The target is a Roadblock/LAMTOR2 domain-containing protein from Chloroflexineae.

Target sequence: MNVTTILNETITSVKGAQFAGIVGTDGLGVAMAYHPATAELDLDIELAELELAELASRATAAAARIGAGFVRDLVIETDVLLMLAIQIMPGYYGVLGVLSEMANLGKARFALQAMVERLRTEL

Starting nanobody, numbered sequentially along the chain: EVQLLESGGGEVQPGGSLRLSCAASGFTVSSHWTSWYRQAPGKQREWVSTILSYGITFYAESVKGRFTISRDNAKNTLYLQMSSLRAEDTAVYYCAKLELENGRPRKDTKRYWGQGTLVTVKP

A model of the two together, with the target as the first chain:
Amino acid sequence: MNVTTILNETITSVKGAQFAGIVGTDGLGVAMAYHPATAELDLDIELAELELAELASRATAAAARIGAGFVRDLVIETDVLLMLAIQIMPGYYGVLGVLSEMANLGKARFALQAMVERLRTEL
Amino acid sequence: EVQLLESGGGEVQPGGSLRLSCAASGFTVSSHWTSWYRQAPGKQREWVSTILSYGITFYAESVKGRFTISRDNAKNTLYLQMSSLRAEDTAVYYCAKLELENGRPRKDTKRYWGQGTLVTVKP
């Protein structure tokens, strides 16, 4: 089982999920998967991925400056998207984006945690 | 030259079942994202279901649990098994091959379409 399969299975397990992936704190996506329905949205998914990676990087830097250790998770809930990031390893985050109108935060967080655990065994 | 030929449409009563077929040539179905779309009278074409190269399947919420996308790699053919049909499922159904760039579907992603097959759900 490979990274792409893990990402796509995470998307299928979460109602409203639009993307899942691995991003680095340098802002570069390592691997990304997309729900096919994203092709029909007026939502800029590429920009959402980039912005989430940048926010995770800034949060990591802020946590380091205050001596608080690593950022374990980051949750950003907007009118349209619920976006989550959970650390896989230093410098790398698992990310999940879900349409807010369909989202359940607890289920999304649980699914992303499961995805990250699976990814750790493959990386 | 990519070609897609749908068949299996027809009239069916509410609650009935139909199986649509899409014979593909010019590409290998198992190596690409292949999808079903539908267009009801007076409406825009909408996404129904997609199967990825690894066999992972996605469904629009309106058909989830009722429709099953599948393929036969030996026959290079895509299928849509439709069950529990409703009046709102009445549409011309199209299979499609998506020409993805950077692995992400977009509204402007080139799609190769079949001619369509009509499904009418009427008592």

All structures and effects described here are computed predictions, with no binding measurements behind them.

## Variant 1: R104H

R104H, in the binder's CDR3, scores below the starting design. Arg104 lies against target Tyr34 and Glu46, whereas the histidine variant has no reliably predicted binding mode. A shorter, mostly neutral side chain probably suits this partly acidic patch less well. The starting design remains the current lead.

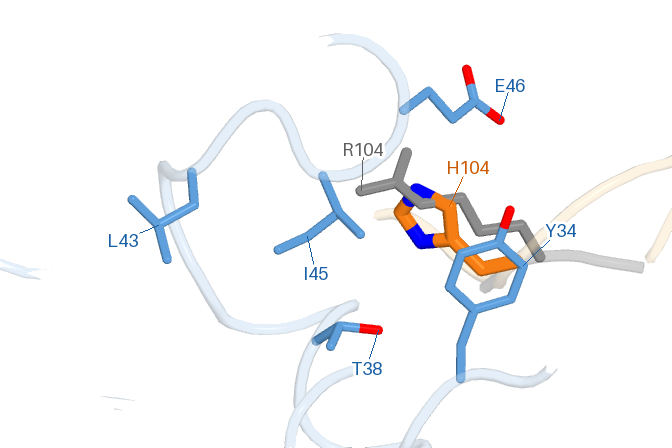
R104H with the old side chain in gray, the new one in orange, and target Tyr34, Thr38, Leu43, Ile45 and Glu46 in blue. Throughout, dashed lines are the polar contacts of just the one model drawn; some don't hold up in repeat predictions, and the text doesn't count them.

## Variant 2: R104N

R104N is predicted to be very harmful, and the binder's placement becomes uncertain. Asparagine lacks arginine's reach and charge. It also has no ring to lay against target Tyr34, which may be why it fares worse than histidine.

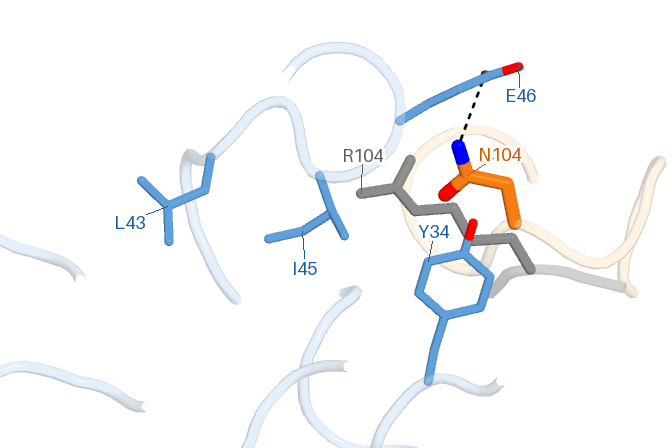
R104N beside target Tyr34, Leu43, Ile45 and Glu46.

## Variant 3: R104F + R106Y

R104F + R106Y scores far below the current lead. Both CDR3 arginines meet target Glu46, Arg106 through a salt bridge, and their aromatic replacements yield no dependable complex. Losing positive charge beside a glutamate is a plausible cause, though the two effects cannot be separated.

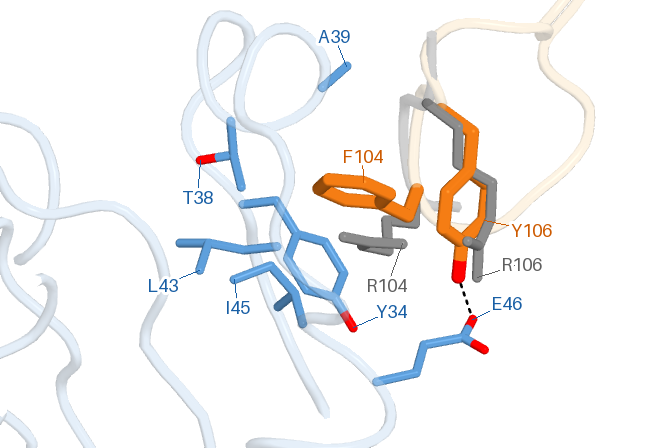
R104F + R106Y with target Tyr34, Thr38, Ala39, Leu43, Ile45 and Glu46.

## Variant 4: N102D

N102D is predicted to be harmless, scoring about level with the current lead. Neither side chain at this CDR3 position keeps a contact with the target. Nearby, binder Arg104 gains a hydrogen bond to target Tyr34 and a salt bridge to Glu49, and binder Pro105 meets Tyr34. These shifts bring no net benefit, and the mutation is not kept.

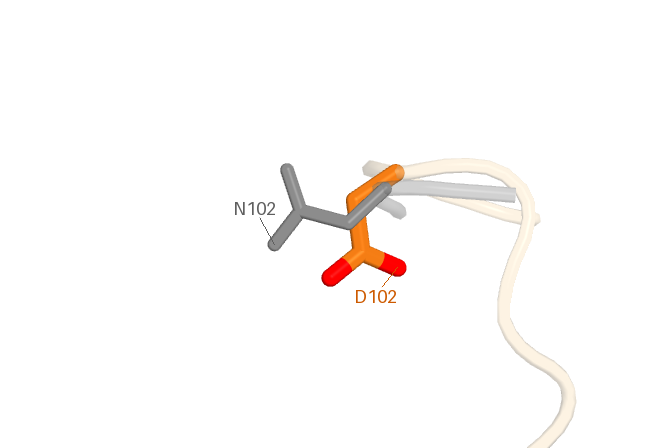
N102D, with no target residue near enough to be drawn.

## Variant 5: F58Y + P105Y

The pair F58Y + P105Y is computed to be strongly unfavorable. Phe58, in CDR2, nestles among target Asn8, Ile11, Thr12, His35 and Pro36, while Pro105 touches target Ala39. The variant cannot be placed with confidence. An added hydroxyl may crowd the site around position 58, or losing proline may loosen CDR3.

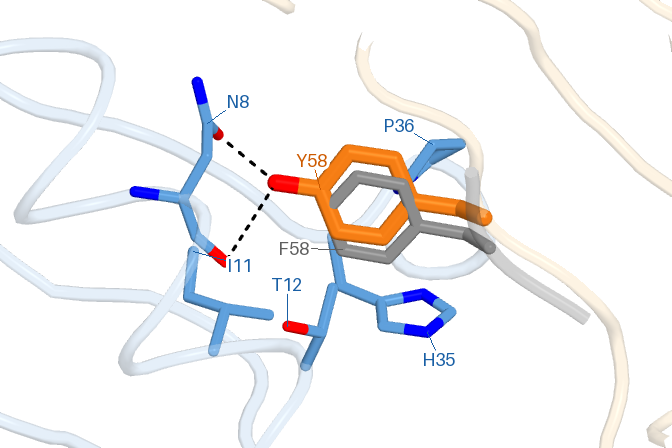
F58Y among target Asn8, Ile11, Thr12, His35 and Pro36.

## Variant 6: I56F

I56F scores above the current lead and replaces it. In CDR2, Ile56 touches Thr5 and Asn8 on a target helix, while Phe56 rests farther along, against Asn8, Glu9 and Thr12. The broad ring probably covers this helical surface better.

Elsewhere, binder Tyr37 reaches target Glu40, Pro105 reaches target Tyr34, and Arg111 hydrogen-bonds to the backbone of target Ala39. Binder Glu61 and Lys107 lose touch with target Met102 and Glu40, respectively.

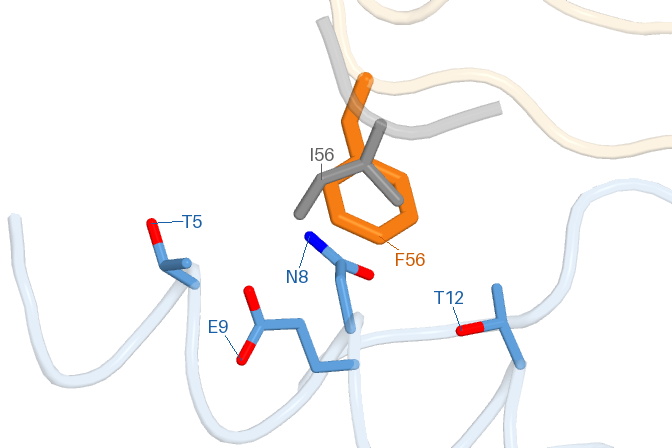
I56F beside target Thr5, Asn8, Glu9 and Thr12.

## Variant 7: R104N

On the Phe56 background, R104N is predicted to be very harmful. Arg104 here lies against target Tyr34 and Glu46 and forms a salt bridge with Glu49. Asn104 still touches Tyr34 and Glu46, and hydrogen-bonds to the latter, but the salt bridge disappears, as does the bond from binder Arg111 to target Ala39. A short, neutral donor seems a poor substitute for a long, charged one.

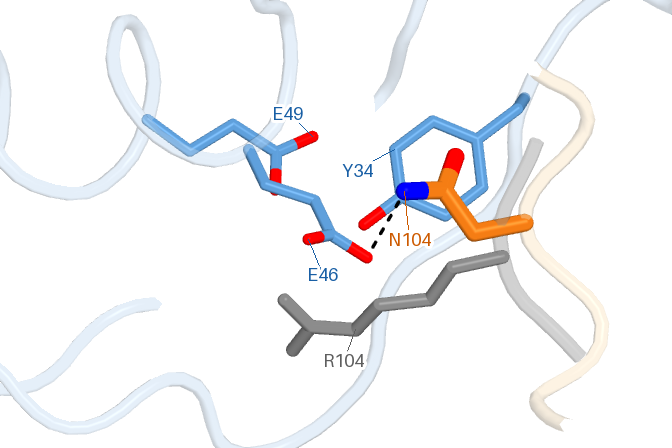
R104N with target Tyr34, Glu46 and Glu49.

## Variant 8: F56G

With F56G, the binder scores far below the current lead. The ring covering target Asn8, Glu9 and Thr12 is gone, and no clear binding mode emerges. The order of phenylalanine, then isoleucine, then glycine suggests that nonpolar bulk matters here, although glycine may also make CDR2 too flexible.

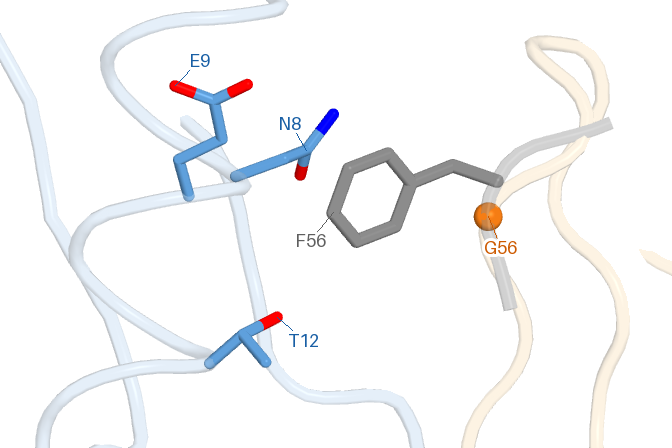
F56G beside target Asn8, Glu9 and Thr12.

## Variant 9: F58L

F58L is computed to be highly unfavorable. Phe58 spans the target's Asn8, Ile11 and Thr12 on one side and His35 and Pro36 on the other, while leucine's contacts cannot be assigned reliably. Since leucine is also hydrophobic, the site appears to need the ring's size and flat shape.

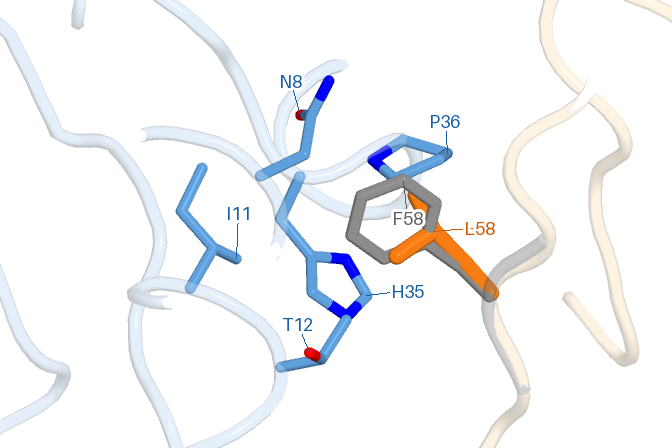
F58L, overlaid on the earlier design's pose, with target Asn8, Ile11, Thr12, His35 and Pro36.

## Variant 10: L98V + P105N

Together, L98V + P105N are predicted to be very harmful. In CDR3, Leu98 has no persistent target contact, while Pro105 sits against target Tyr34 and Ala39. The variant's pose is uncertain. Losing proline's rigid, nonpolar ring is a reasonable explanation, but this pair does not isolate it.

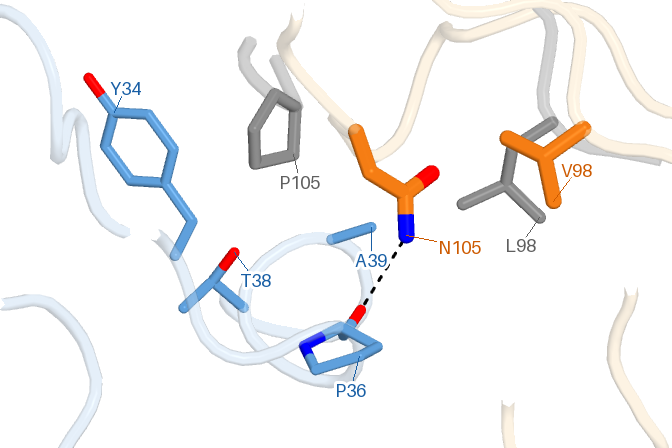
L98V + P105N with target Tyr34, Pro36, Thr38 and Ala39.

## Variant 11: L98V + R106K

L98V + R106K scores above the current lead, and both mutations are carried forward. Val98, like leucine, makes no lasting target contact. Lys106 only grazes target Ala39, where Arg106 forms a salt bridge with Glu46. Binder Tyr37 and Arg111 also let go of target Glu40, and Arg111 loses its bond to the Ala39 backbone.

The contacts do not explain the gain, and neither mutation can be credited alone. The result does suggest that P105N is the more damaging part of the preceding pair.

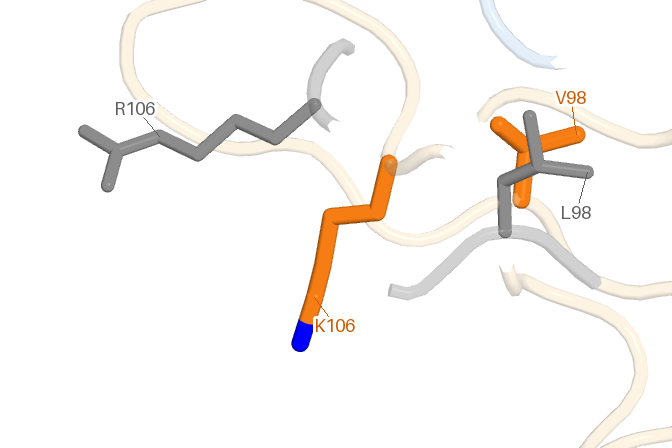
L98V + R106K, with the old binder overlaid on the new pose and no target residue near enough to be drawn.

## Variant 12: F58Y + R104E

F58Y + R104E is computed to be strongly unfavorable. In the current lead, Phe58 contacts target Asn8, Ile11, His35 and Pro36, while Arg104 lies along target Tyr34 and Ile45 and hydrogen-bonds to the Leu43 backbone. The variant gives no trustworthy complex. Glutamate cannot donate that bond and may be repelled by nearby target acids, though Tyr58 could also contribute.

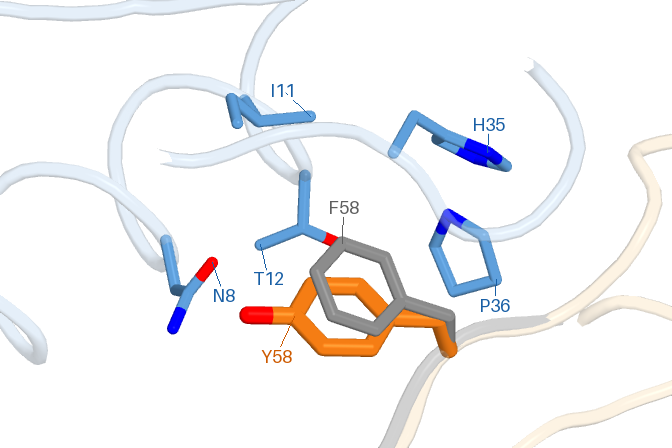
F58Y, superimposed on the earlier design's pose, with target Asn8, Ile11, Thr12, His35 and Pro36.

## Variant 13: F58Y + G103L

The combination F58Y + G103L scores far below the current lead. It alters both the ring beside target Ile11 and Pro36 and a CDR3 glycine that just brushes target Tyr34, leaving the binding mode unresolved. Every variant containing Tyr58 fares badly, which casts suspicion on the hydroxyl, but each carries a second mutation.

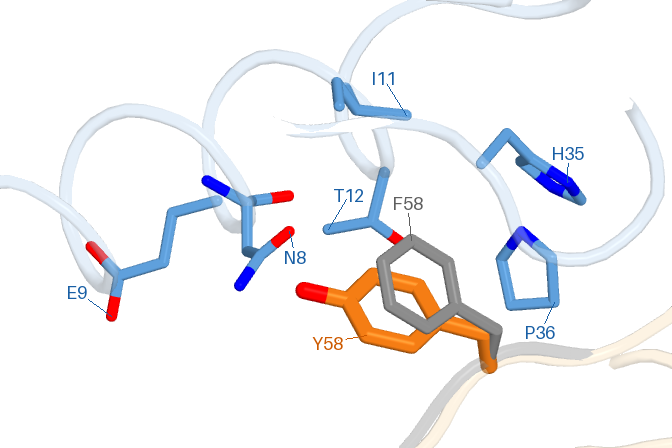
F58Y, placed on the earlier design's pose, with target Asn8, Glu9, Ile11, Thr12, His35 and Pro36.

## Variant 14: F58P

F58P is predicted to be severely harmful, with no dependable placement of the binder. Proline probably cannot fill the space Phe58 occupies between target Ile11 and Pro36, and it may distort the binder's backbone.

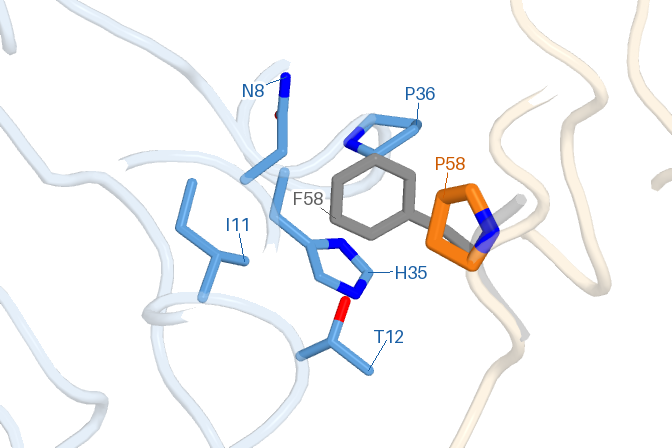
F58P among target Asn8, Ile11, Thr12, His35 and Pro36.

## Variant 15: F58R + G103R

F58R + G103R is computed to be very unfavorable, and neither new arginine can be positioned reliably. Arg58 would bring charge into the partly nonpolar site around target Ile11 and Pro36. Arg103 would add bulk where glycine skims target Tyr34. Either could be responsible.

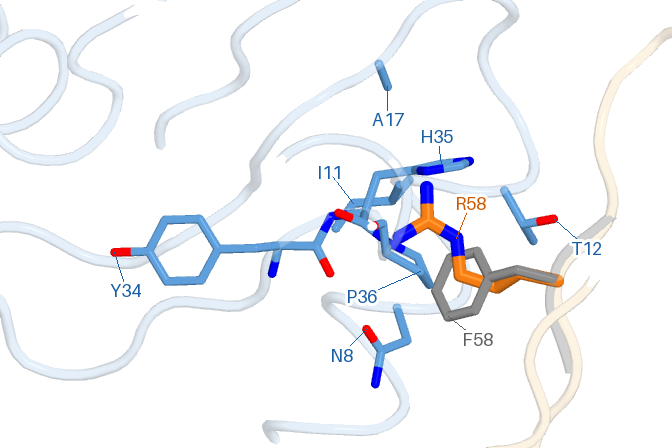
F58R, overlaid on the earlier design's pose, with target residues including Asn8, Ile11, Thr12, Tyr34, His35 and Pro36.

## Variant 16: V98W

V98W is predicted to be helpful, and this variant becomes the current lead. Val98 has no stable target contact, but Trp98 reaches target Ala39. The large indole plausibly fills a gap that valine and leucine leave open. Binder Lys107 gains a backbone-to-backbone hydrogen bond with Ala39, and Arg111 recovers its salt bridge with target Glu40, while binder Pro105 loses contact with Ala39.

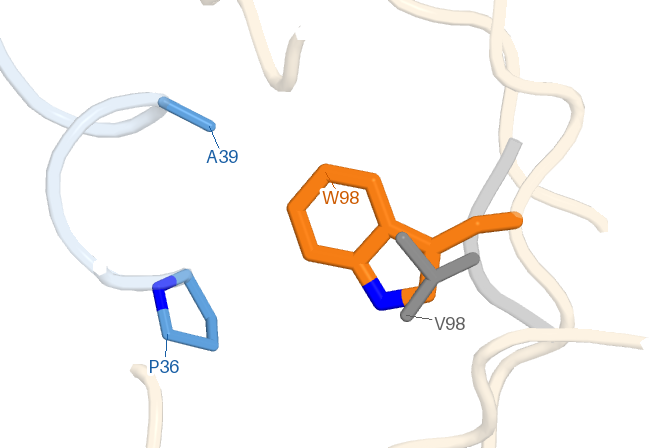
V98W beside target Pro36 and Ala39.

## Variant 17: Y54E

Y54E, in CDR2, scores below the current lead. Tyr54 leans on target Thr4 and hydrogen-bonds to Asn8, whereas Glu54 keeps only the hydrogen bond. Binder Phe56 picks up target Thr5, but Phe58 loses target Asn8 and Glu61 loses target Lys15. The ring's contact with the helix appears to add something that the polar bond alone does not.

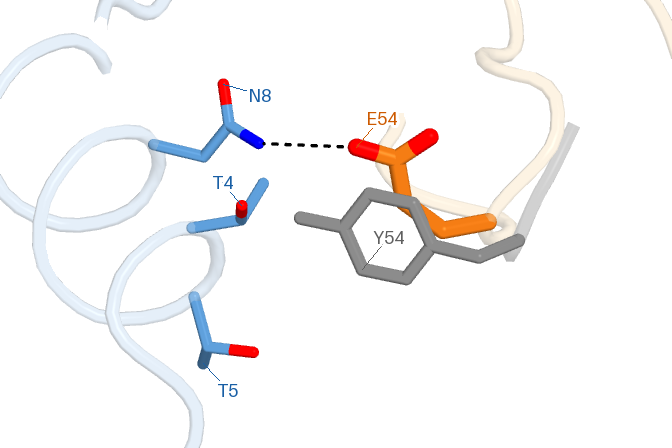
Y54E with target Thr4, Thr5 and Asn8.

## Variant 18: P105L

P105L is computed to be strongly unfavorable and is not kept. Pro105 touches target Tyr34, and leucine extends this to Thr38 and Ala39. Binder Trp33, Tyr37 and Trp98 gain contacts with target Tyr34, Glu40 and Pro36, respectively. However, binder Arg104 loses both its packing and its hydrogen bond with Tyr34, and Glu61 leaves target Lys15. Proline may shape the loop to present Arg104, a role that added contacts seem unable to replace.

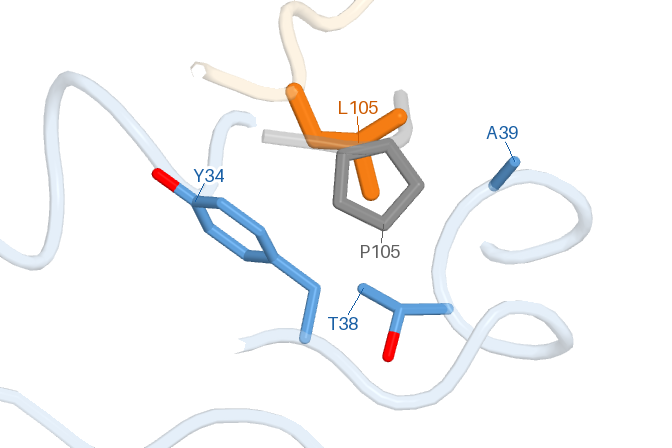
P105L, with the old binder overlaid on the new pose, beside target Tyr34, Thr38 and Ala39.

## Final design

The best design is variant 16, which differs from the start by I56F + L98W + R106K. It scores far above the starting nanobody, and its interface is predicted with confidence.

Final sequence: EVQLLESGGGEVQPGGSLRLSCAASGFTVSSHWTSWYRQAPGKQREWVSTILSYGFTFYAESVKGRFTISRDNAKNTLYLQMSSLRAEDTAVYYCAKWELENGRPKKDTKRYWGQGTLVTVKP

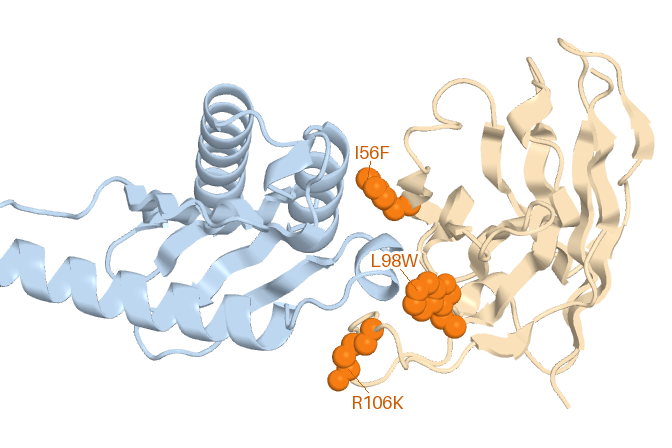
The whole final complex, with the target in pale blue, the binder in pale orange and the side chains that differ from the start as orange spheres.

## What the predictions favor

Along the target helix from Thr4 to Thr12, the predictions favor aromatic CDR2 side chains: Tyr54, Phe56 and Phe58, the last also reaching target His35 and Pro36. Binder Trp33, Trp47 and Thr50 gather around Pro36 too, though no variant tests them.

In CDR3, they favor a large Trp98 against target Ala39, a rigid Pro105 against target Tyr34, and positive charges facing the target's acidic residues. Arg104 is the best-supported charge, lying against target Tyr34 and Glu46 and pairing with Glu49. In the final model, binder Lys106, Lys107 and Arg111 form salt bridges with target Glu46, Asp42 and Glu40, respectively.

The predictions argue against removing the rings at binder positions 54, 56 and 58, shortening and neutralizing Arg104, or replacing Pro105, even with a residue that touches more of the target. Tyrosine or arginine at position 58 and glutamate at 104 also look unfavorable, although that evidence comes only from paired mutations.